User: The target is a cyclodeaminase/cyclohydrolase family protein from Eubacteriaceae.

Target sequence: MSEEKELIQRSCASFADILASKSAVPGGGGAAALVGALGSALGMMYLNLSIGKKKYAQHEADFQKKVEDLGAIKDELLSCVEEDAAAFRPLAKAYSMPKDTEVERERYRETLETALYTACGVPEKIMDLCEEALDAIEAVAGKGSELAKSDAAAAAMLCMAALNAAHLNVLINTTSMSNRVEAEAITDRCDSKLMRNNIKASELIDELRDEIRQSK

Starting minibinder: RRRSRLGSSEEDERRRRALNVTRLEVLDWLEQQAAARGGPSPYEKAAARSILDEGGDDPEIAERARRILAA

Predicted starting complex, target first:
């Protein structure tokens, strides 16, 4: 990880090549974060194509606020690529700890549990950011540019996909935790978040898709 | 020999209660979304079906989930 360049500063092709390799990072969590950032960016593109148009003037202030919100979300999701990679390092180290004595086994269990609990934070943060992005997109979709309506729908699709992919990383971590009460609490709130956001995004995408079909 | 079945039974009951709290919170949200829309969407009905299948042994969950499905 002491590479000369951050993962997010690489070309898209380089990032994809590394993701496709046997390299430990980036992994599925980094991919989810990048997809969520692209989804947020599509939401911003939709809004930027709508701002400054007389046709949408009644929504101008709301559009300006939402493009700022999505910009912050996009930047936080881009940061999650490195945060996900950084969270992997303590996990990898914990898994390689010696287990030959009871003292070593006890230290292993404590270290692994801490690393797993910390690692759950990043994918849950990705889910929360994607939820915030979906809320912002829902609030403005259909009110702006007719030509960019498909981009608003694609923004919701990518944020939903990113949220779903991050949820899998939550599950991988929580199934490995030994504290089942904490693991189940994390799983339950993330399962609820998944269900609600899949419903919300799917409804929005269907509405926008129908509007596009009926456009003449 | 009886093992500590009481402790395991308490864990099972605690888990069931936690799941049902979450299911009731999701039902609250589904009802709110359906009311705002003027009726439940196919997606909201699918979620209600899932909740009924998993938590329908709780009478309140079953009644509320079935109400969404019937609307």
């Amino acid at each position: 990880m002491s590479e000369e360049k951050e993962l997010i500063q690489r070309s898209c092709a380089s990032f994809a090549d590394i993701l496709a390799s046997k390299s430990a990072v980036p992994g599925g969590g980094g991919a989810a974060a990048l997809v969520g950032a692209l989804g947020s960016a599509l939401g911003m593109m939709y809004l930027n194509l709508s701002i400054g148009k007389k046709k949408y003037a009644q929504h101008e202030a709301d559009f300006q606020k939402k493009v700022e919100d999505l910009g912050a979300i996009k930047d936080e999701l881009l940061s999650c690529v490195e945060e996900d990679a950084a969270a992997f390092r303590p996990l990898a180290k914990a898994y390689s700890m010696p287990k030959d004595t009871e003292v070593e086994r006890e230290r292993y269990r404590e270290t692994l549990e801490t690393a797993l609990y910390t690692a759950c934070g990043v994918p849950e943060k990705i889910m929360d950011l994607c939820e915030e992005a979906l809320d912002a997109i829902e609030a403005v979709a259909g009110k702006g540019s007719e030509l960019a309506k498909s981009d608003a729908a694609a923004a919701a699709m990518l944020c939903m996909a990113a949220l779903n992919a991050a949820h899998l990383n939550v599950l991988i971590n929580t199934t490995s935790m030994s504290n089942r009460v904490e693991a189940e609490a994390i799983t339950d709130r993330c399962d609820s978040k998944l269900m609600r956001n899949n419903i919300k995004a799917s409804e929005l995408i269907d509405e926008l898709r129908d509007e596009i079909r009926q456009s003449k | 020999r009886r093992r500590s079945r009481l402790g395991s039974s308490e864990e099972d009951e605690r888990r069931r209660r936690a799941l049902n709290v979450t299911r009731l919170e999701v039902l609250d949200w589904l009802e709110q979304q359906a009311a705002a829309r003027g009726g439940p969407s196919p997606y909201e009905k699918a979620a209600a079906r899932s909740i009924l299948d998993e938590g329908g042994d709780d009478p309140e969950i079953a009644e509320r989930a079935r109400r969404i499905l019937a609307a």

Advisor: All the structures and outcomes here are computed, by assessing predicted interfaces, rather than measured.

User: Should I prioritize Q33R when choosing which binders to make?

Advisor: Yes, predicted binding rises. Gln33, in the binder's first helix, has no steady contact with the target. Arginine there forms salt bridges with the target's Glu138 and Glu203 and rests against its Lys200. A longer, positively charged side chain seems to suit this acidic patch. Q33R is carried forward in the best design so far.

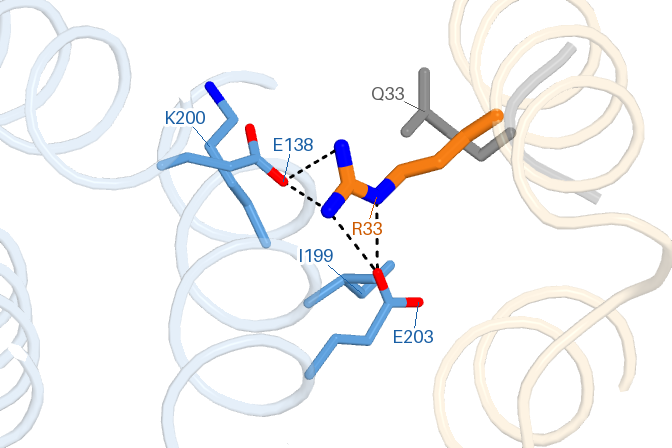
Q33R with target Glu138, Ile199, Lys200 and Glu203, showing the old side chain in gray, the new one in orange and target residues in blue. Dashes in these pictures mark polar contacts in a single prediction; the discussion ignores those that don't recur across predictions.

User: Does W29Q+R37S give better affinity than the best design so far has?

Advisor: No, predicted affinity is far poorer. In the binder's first helix, Trp29 lies against target Arg196 and Ile199, while Arg37 forms salt bridges with target Glu203 and Glu207. The variant cannot be placed reliably on the target. Losing both a broad ring and a positive charge may explain this, but their effects cannot be separated.

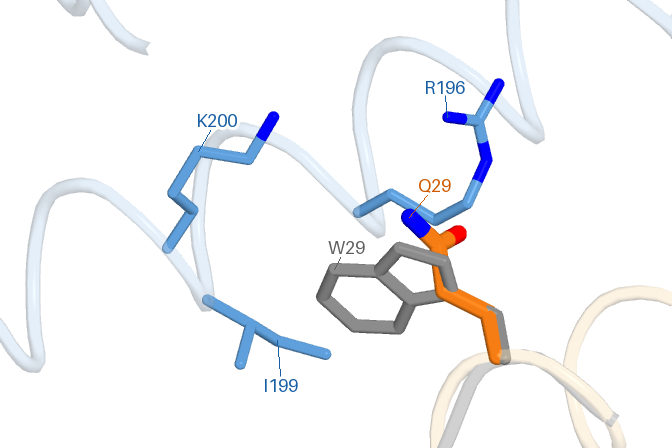
W29Q, overlaid on the earlier design's pose, with target Arg196, Ile199 and Lys200.

User: Summarise what T22K+W29Q does to binding.

Advisor: Predicted binding is greatly reduced. Thr22, in the binder's first helix, originally grazes target Asp188 and Ser192. The variant docks differently, with Lys22 against target Ser202 and Glu203 and in a salt bridge with Asp206. Binder Gln29 has no steady contact to replace those of tryptophan. The new salt bridge belongs to a different arrangement, so it is no simple addition to the old interface.

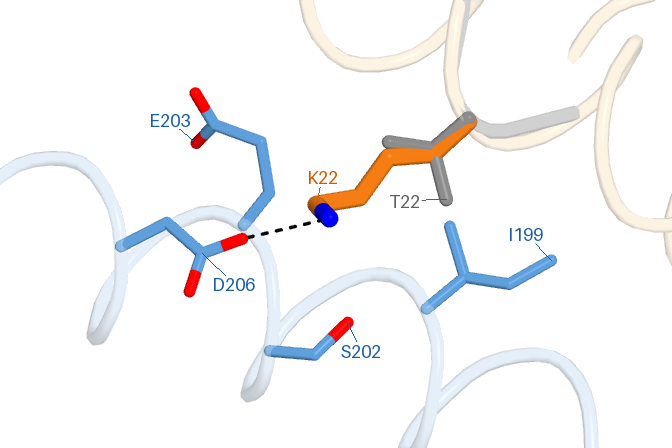
T22K, with the old binder overlaid on the new pose, beside target Ile199, Ser202, Glu203 and Asp206.

User: Does L30H reduce how well the binder holds onto the target?

Advisor: Yes, the modelled hold is much weaker. Leu30, in the binder's first helix, only brushes target Ile199, yet with histidine no dependable pose emerges. That light contact hardly explains the loss. Perhaps a polar ring fits poorly where leucine helps seat the helix.

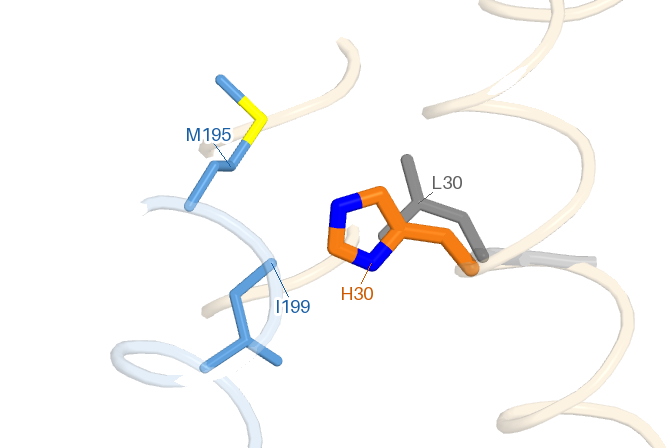
L30H, overlaid on the earlier design's pose, with target Met195 and Ile199.

User: Is the Y43H variant going to bind worse?

Advisor: No, it is expected to bind about equally. Tyr43, in the binder's second helix, lies against target Ile199, Ser202, Glu203 and Asp206, hydrogen bonding to the last. Histidine keeps that bond and the packing against Ser202 and Glu203. Elsewhere, binder Trp29 gains contact with target Lys200 and binder Ala47 with target Ile199, while binder Arg37 stops packing against Glu203. Another hydrogen-bonding ring appears adequate, but the best design so far keeps tyrosine.

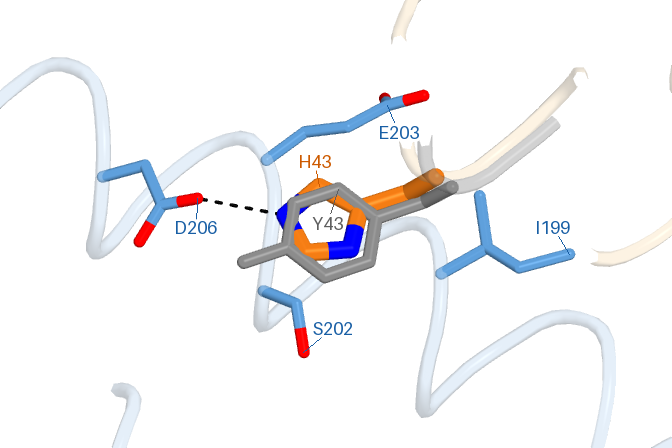
Y43H with target Ile199, Ser202, Glu203 and Asp206.

User: Does V26Q+D58N weaken binding?

Advisor: No, it greatly strengthens predicted binding. Val26, in the binder's first helix, rests on target Ser192. Glutamine hydrogen bonds to that serine and reaches target Met195. Binder Trp29 and Leu30 also gain contact with Met195, and Trp29 with target Lys200. Binder position 58, in a loop, has no steady target contact before or after. The contacts point toward Gln26, though neither substitution is tested alone. Both join Q33R in the best design so far.

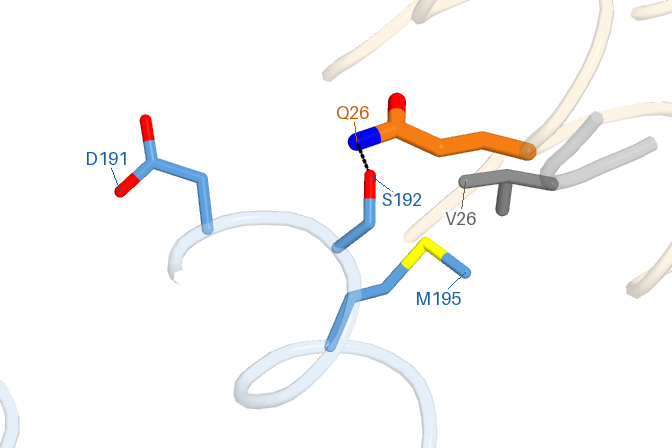
V26Q with target Asp191, Ser192 and Met195.

User: Should L30Y be a priority among the binders to make?

Advisor: No, deprioritize it, as predicted binding falls steeply. Binder Leu30 now sits against target Met195, and the tyrosine variant has no convincing docked position. As with histidine, a rigid ring bearing a polar group may be unable to fill the space as leucine does.

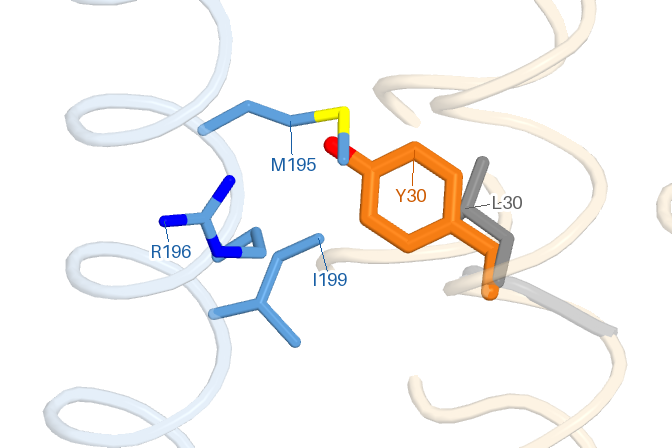
L30Y, overlaid on the earlier design's pose, with target Met195, Arg196 and Ile199.

User: Does T22V improve on the affinity of the best design so far?

Advisor: No, computed affinity is about equal. Binder Thr22 skims target Asp188 and Ser192, whereas valine settles against Asp188. Swapping a hydroxyl for a methyl preserves the shape and probably offers an acidic neighbour little. Thr22 stays.

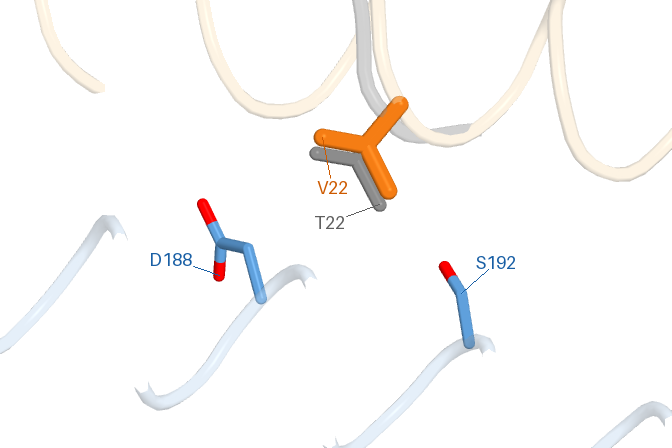
T22V with target Asp188 and Ser192.

User: What is the binding consequence of Y43N?

Advisor: Binding is predicted to be reduced. Binder Asn43 still touches target Ile199, but loses tyrosine's contacts with Ser202, Glu203 and Asp206, including the hydrogen bond. Binder Arg37 also loses its packing against target Glu203. Asparagine can donate hydrogen bonds, so the contrast with histidine suggests that reach and ring surface matter too.

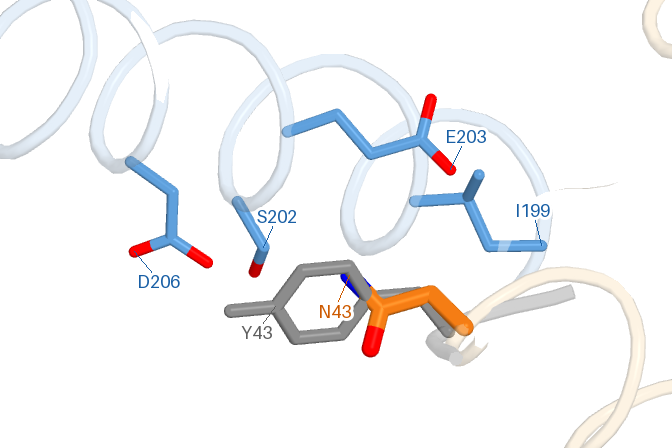
Y43N with target Ile199, Ser202, Glu203 and Asp206.

User: Does W29E+R33W loosen the binder's hold?

Advisor: Yes, the predicted hold is far looser. Binder Trp29 spans target Met195, Arg196, Ile199 and Lys200, and binder Arg33 pairs with target Glu138 and Glu203. The variant's placement is too uncertain to assign contacts. Glutamate might look suited to the nearby basic residues, but the pair removes both the ring at 29 and the positive charge at 33, and either loss could matter.

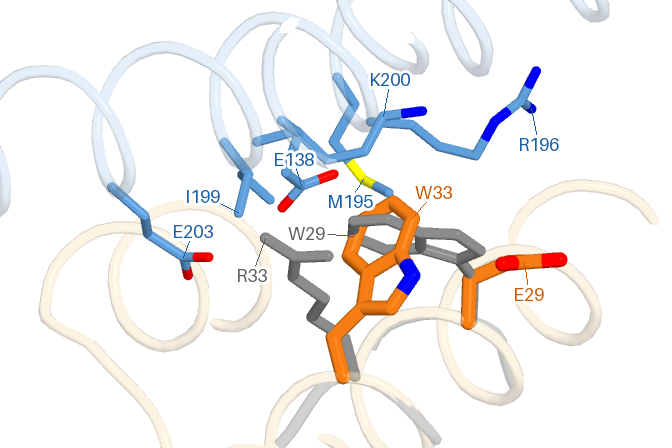
W29E+R33W, overlaid on the earlier design's pose, with target Glu138, Met195, Arg196, Ile199, Lys200 and Glu203.

User: Will S41K+A47M bind the target worse?

Advisor: Yes, far worse in the prediction. Ser41, in a binder loop, hydrogen bonds to target Glu203, and Ala47, in the binder's second helix, meets target Met195. No trustworthy pose is found once both are enlarged. Crowding is plausible, although this round cannot say at which position.

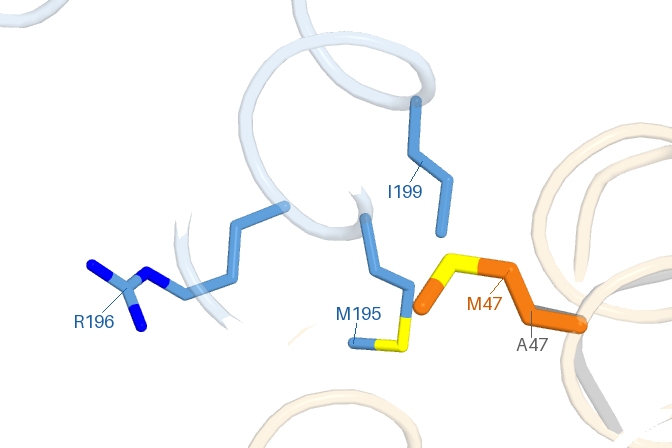
A47M, overlaid on the earlier design's pose, with target Met195, Arg196 and Ile199.

User: Does L19Q+R33Q weaken binding?

Advisor: Yes, it is predicted to. Leu19, in the binder's first helix, has only a glancing contact with target Asp188, and glutamine makes no steady one. Returning binder position 33 to glutamine removes the salt bridges to target Glu138 and Glu203 and the contact with Lys200. That fits the first round, but binder Arg15 also loses its salt bridge to target Asp188, and L19Q may contribute.

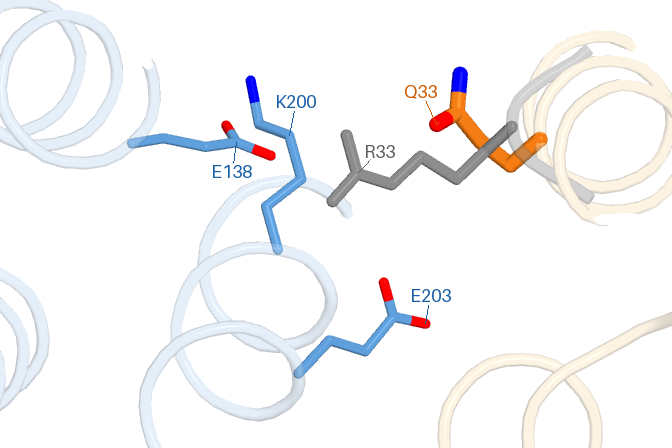
R33Q with target Glu138, Lys200 and Glu203.

User: Is L30A worth prioritizing?

Advisor: No, computed binding drops sharply. Alanine at binder position 30 loses leucine's contact with target Met195 and makes no other steady one. Since a smaller side chain fares badly, as both rings do, the position seems to need leucine's particular size and nonpolar shape.

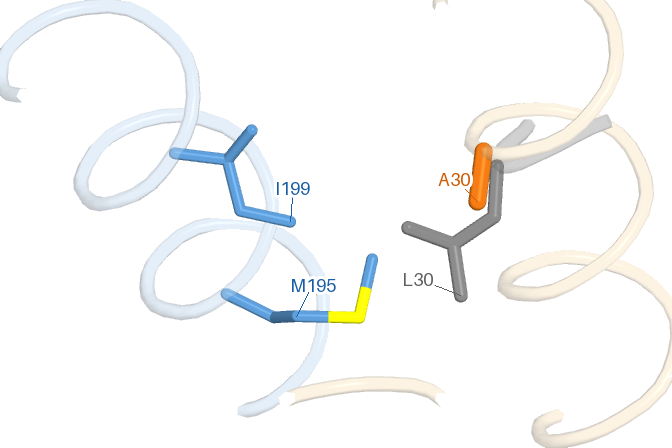
L30A with target Met195 and Ile199.

User: Does R37F+Y43M give better affinity than the best design so far?

Advisor: No, modelled affinity is much poorer. Binder Phe37 gives up arginine's salt bridges to target Glu203 and Glu207 and merely grazes Glu138. Binder Met43 still meets target Ile199 and Ser202, but loses Glu203 and the hydrogen bond to Asp206. Binder Trp29 also parts from target Lys200, and binder Leu30 from target Met195. Nonpolar replacements appear ill suited to this acidic stretch, though each one's share is unknown.

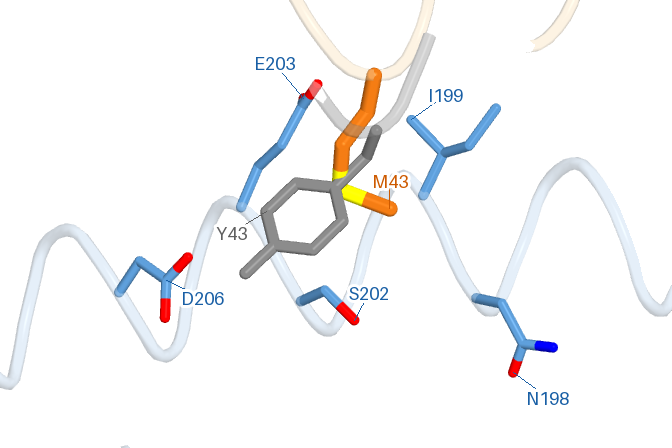
Y43M with target Asn198, Ile199, Ser202, Glu203 and Asp206.

User: Summarise the effect of S41Y on binding.

Advisor: Expected binding is reduced. Binder Ser41 sits against target Glu203 and hydrogen bonds to it, while tyrosine only brushes Glu203 and Glu207. Tyrosine also has a hydroxyl, but its ring probably carries that group too far from the loop to make the same bond.

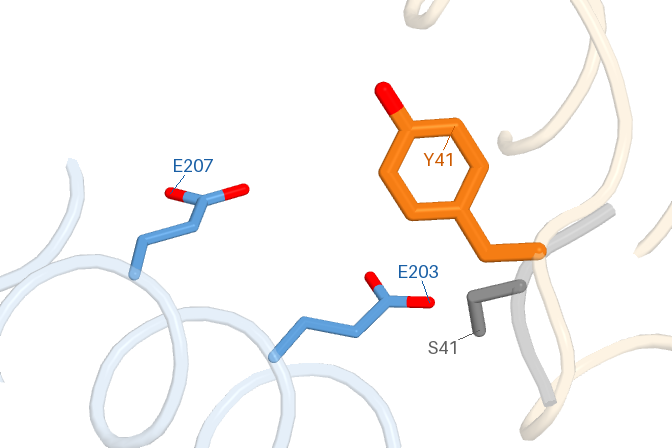
S41Y with target Glu203 and Glu207.

User: Does R37K reduce the hold on the target?

Advisor: No, the predicted hold is essentially unaffected. Like arginine, binder Lys37 lies against target Glu203 and forms salt bridges with Glu203 and Glu207. A positive charge on a long, flexible chain seems sufficient. The best design so far retains Arg37.

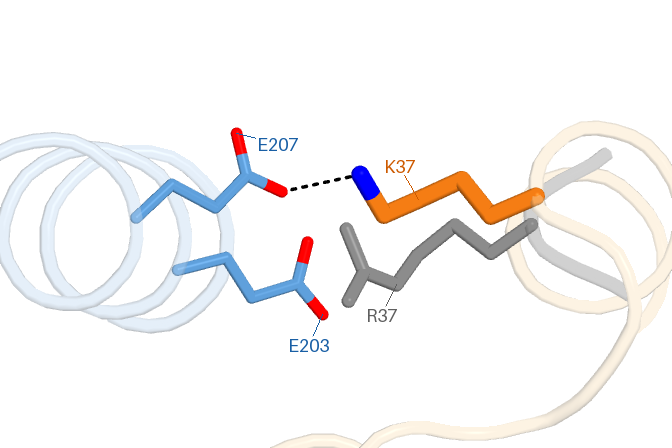
R37K with target Glu203 and Glu207.

User: Is W29Q+E44W going to bind worse?

Advisor: Yes, it is predicted to bind far worse. Binder Gln29 only skims target Ser192, Met195 and Arg196, in place of tryptophan's broad packing. Glu44, in the binder's second helix, rests on target Ile199 near the like-charged Glu203, and Trp44 makes only faint contact with either. Any relief of charge repulsion appears outweighed by lost packing, though E44W is not tested alone.

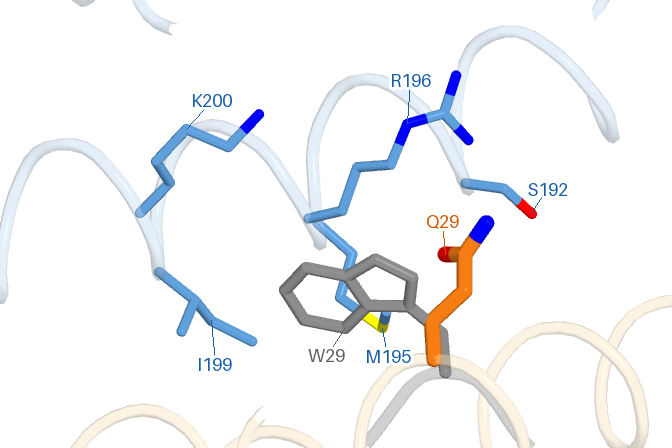
W29Q with target Ser192, Met195, Arg196, Ile199 and Lys200.

User: Which design ranks best overall?

Advisor: The one carrying V26Q+Q33R+D58N. Its predicted binding is far better than the starting design's, and its interface is modelled with confidence.

Its sequence: RRRSRLGSSEEDERRRRALNVTRLEQLDWLEQRAAARGGPSPYEKAAARSILDEGGDNPEIAERARRILAA

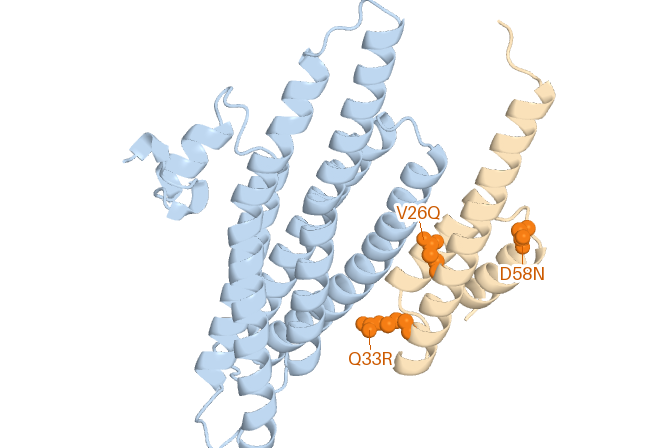
The whole final complex, with the target in pale blue, the binder in pale orange and the V26Q+Q33R+D58N side chains as orange spheres.

User: What does this target want from a binder?

Advisor: The predictions favor nonpolar packing around target Met195 and Ile199, bordered by charged and hydrogen-bonding partners. Binder Trp29, Leu30 and Ala47 supply that packing. The evidence is most direct for leucine, since the other two change only alongside further substitutions.

For the target's Glu138, Glu203 and Glu207, they favor long, positive binder side chains: arginine at 33, and arginine or lysine at 37. Binder Arg15 similarly pairs with target Glu184 and Asp188, though it is never varied. Hydrogen bonds seem to need a matching reach, with glutamine at binder position 26 for target Ser192, serine at 41 for target Glu203, and tyrosine or histidine at 43 for target Asp206.

In the binder, the predictions disfavor rings or alanine at 30, a bulky residue at 41 and asparagine at 43, as well as combinations that remove Trp29, strip the charge from 33 or 37, or enlarge 41 and 47 together.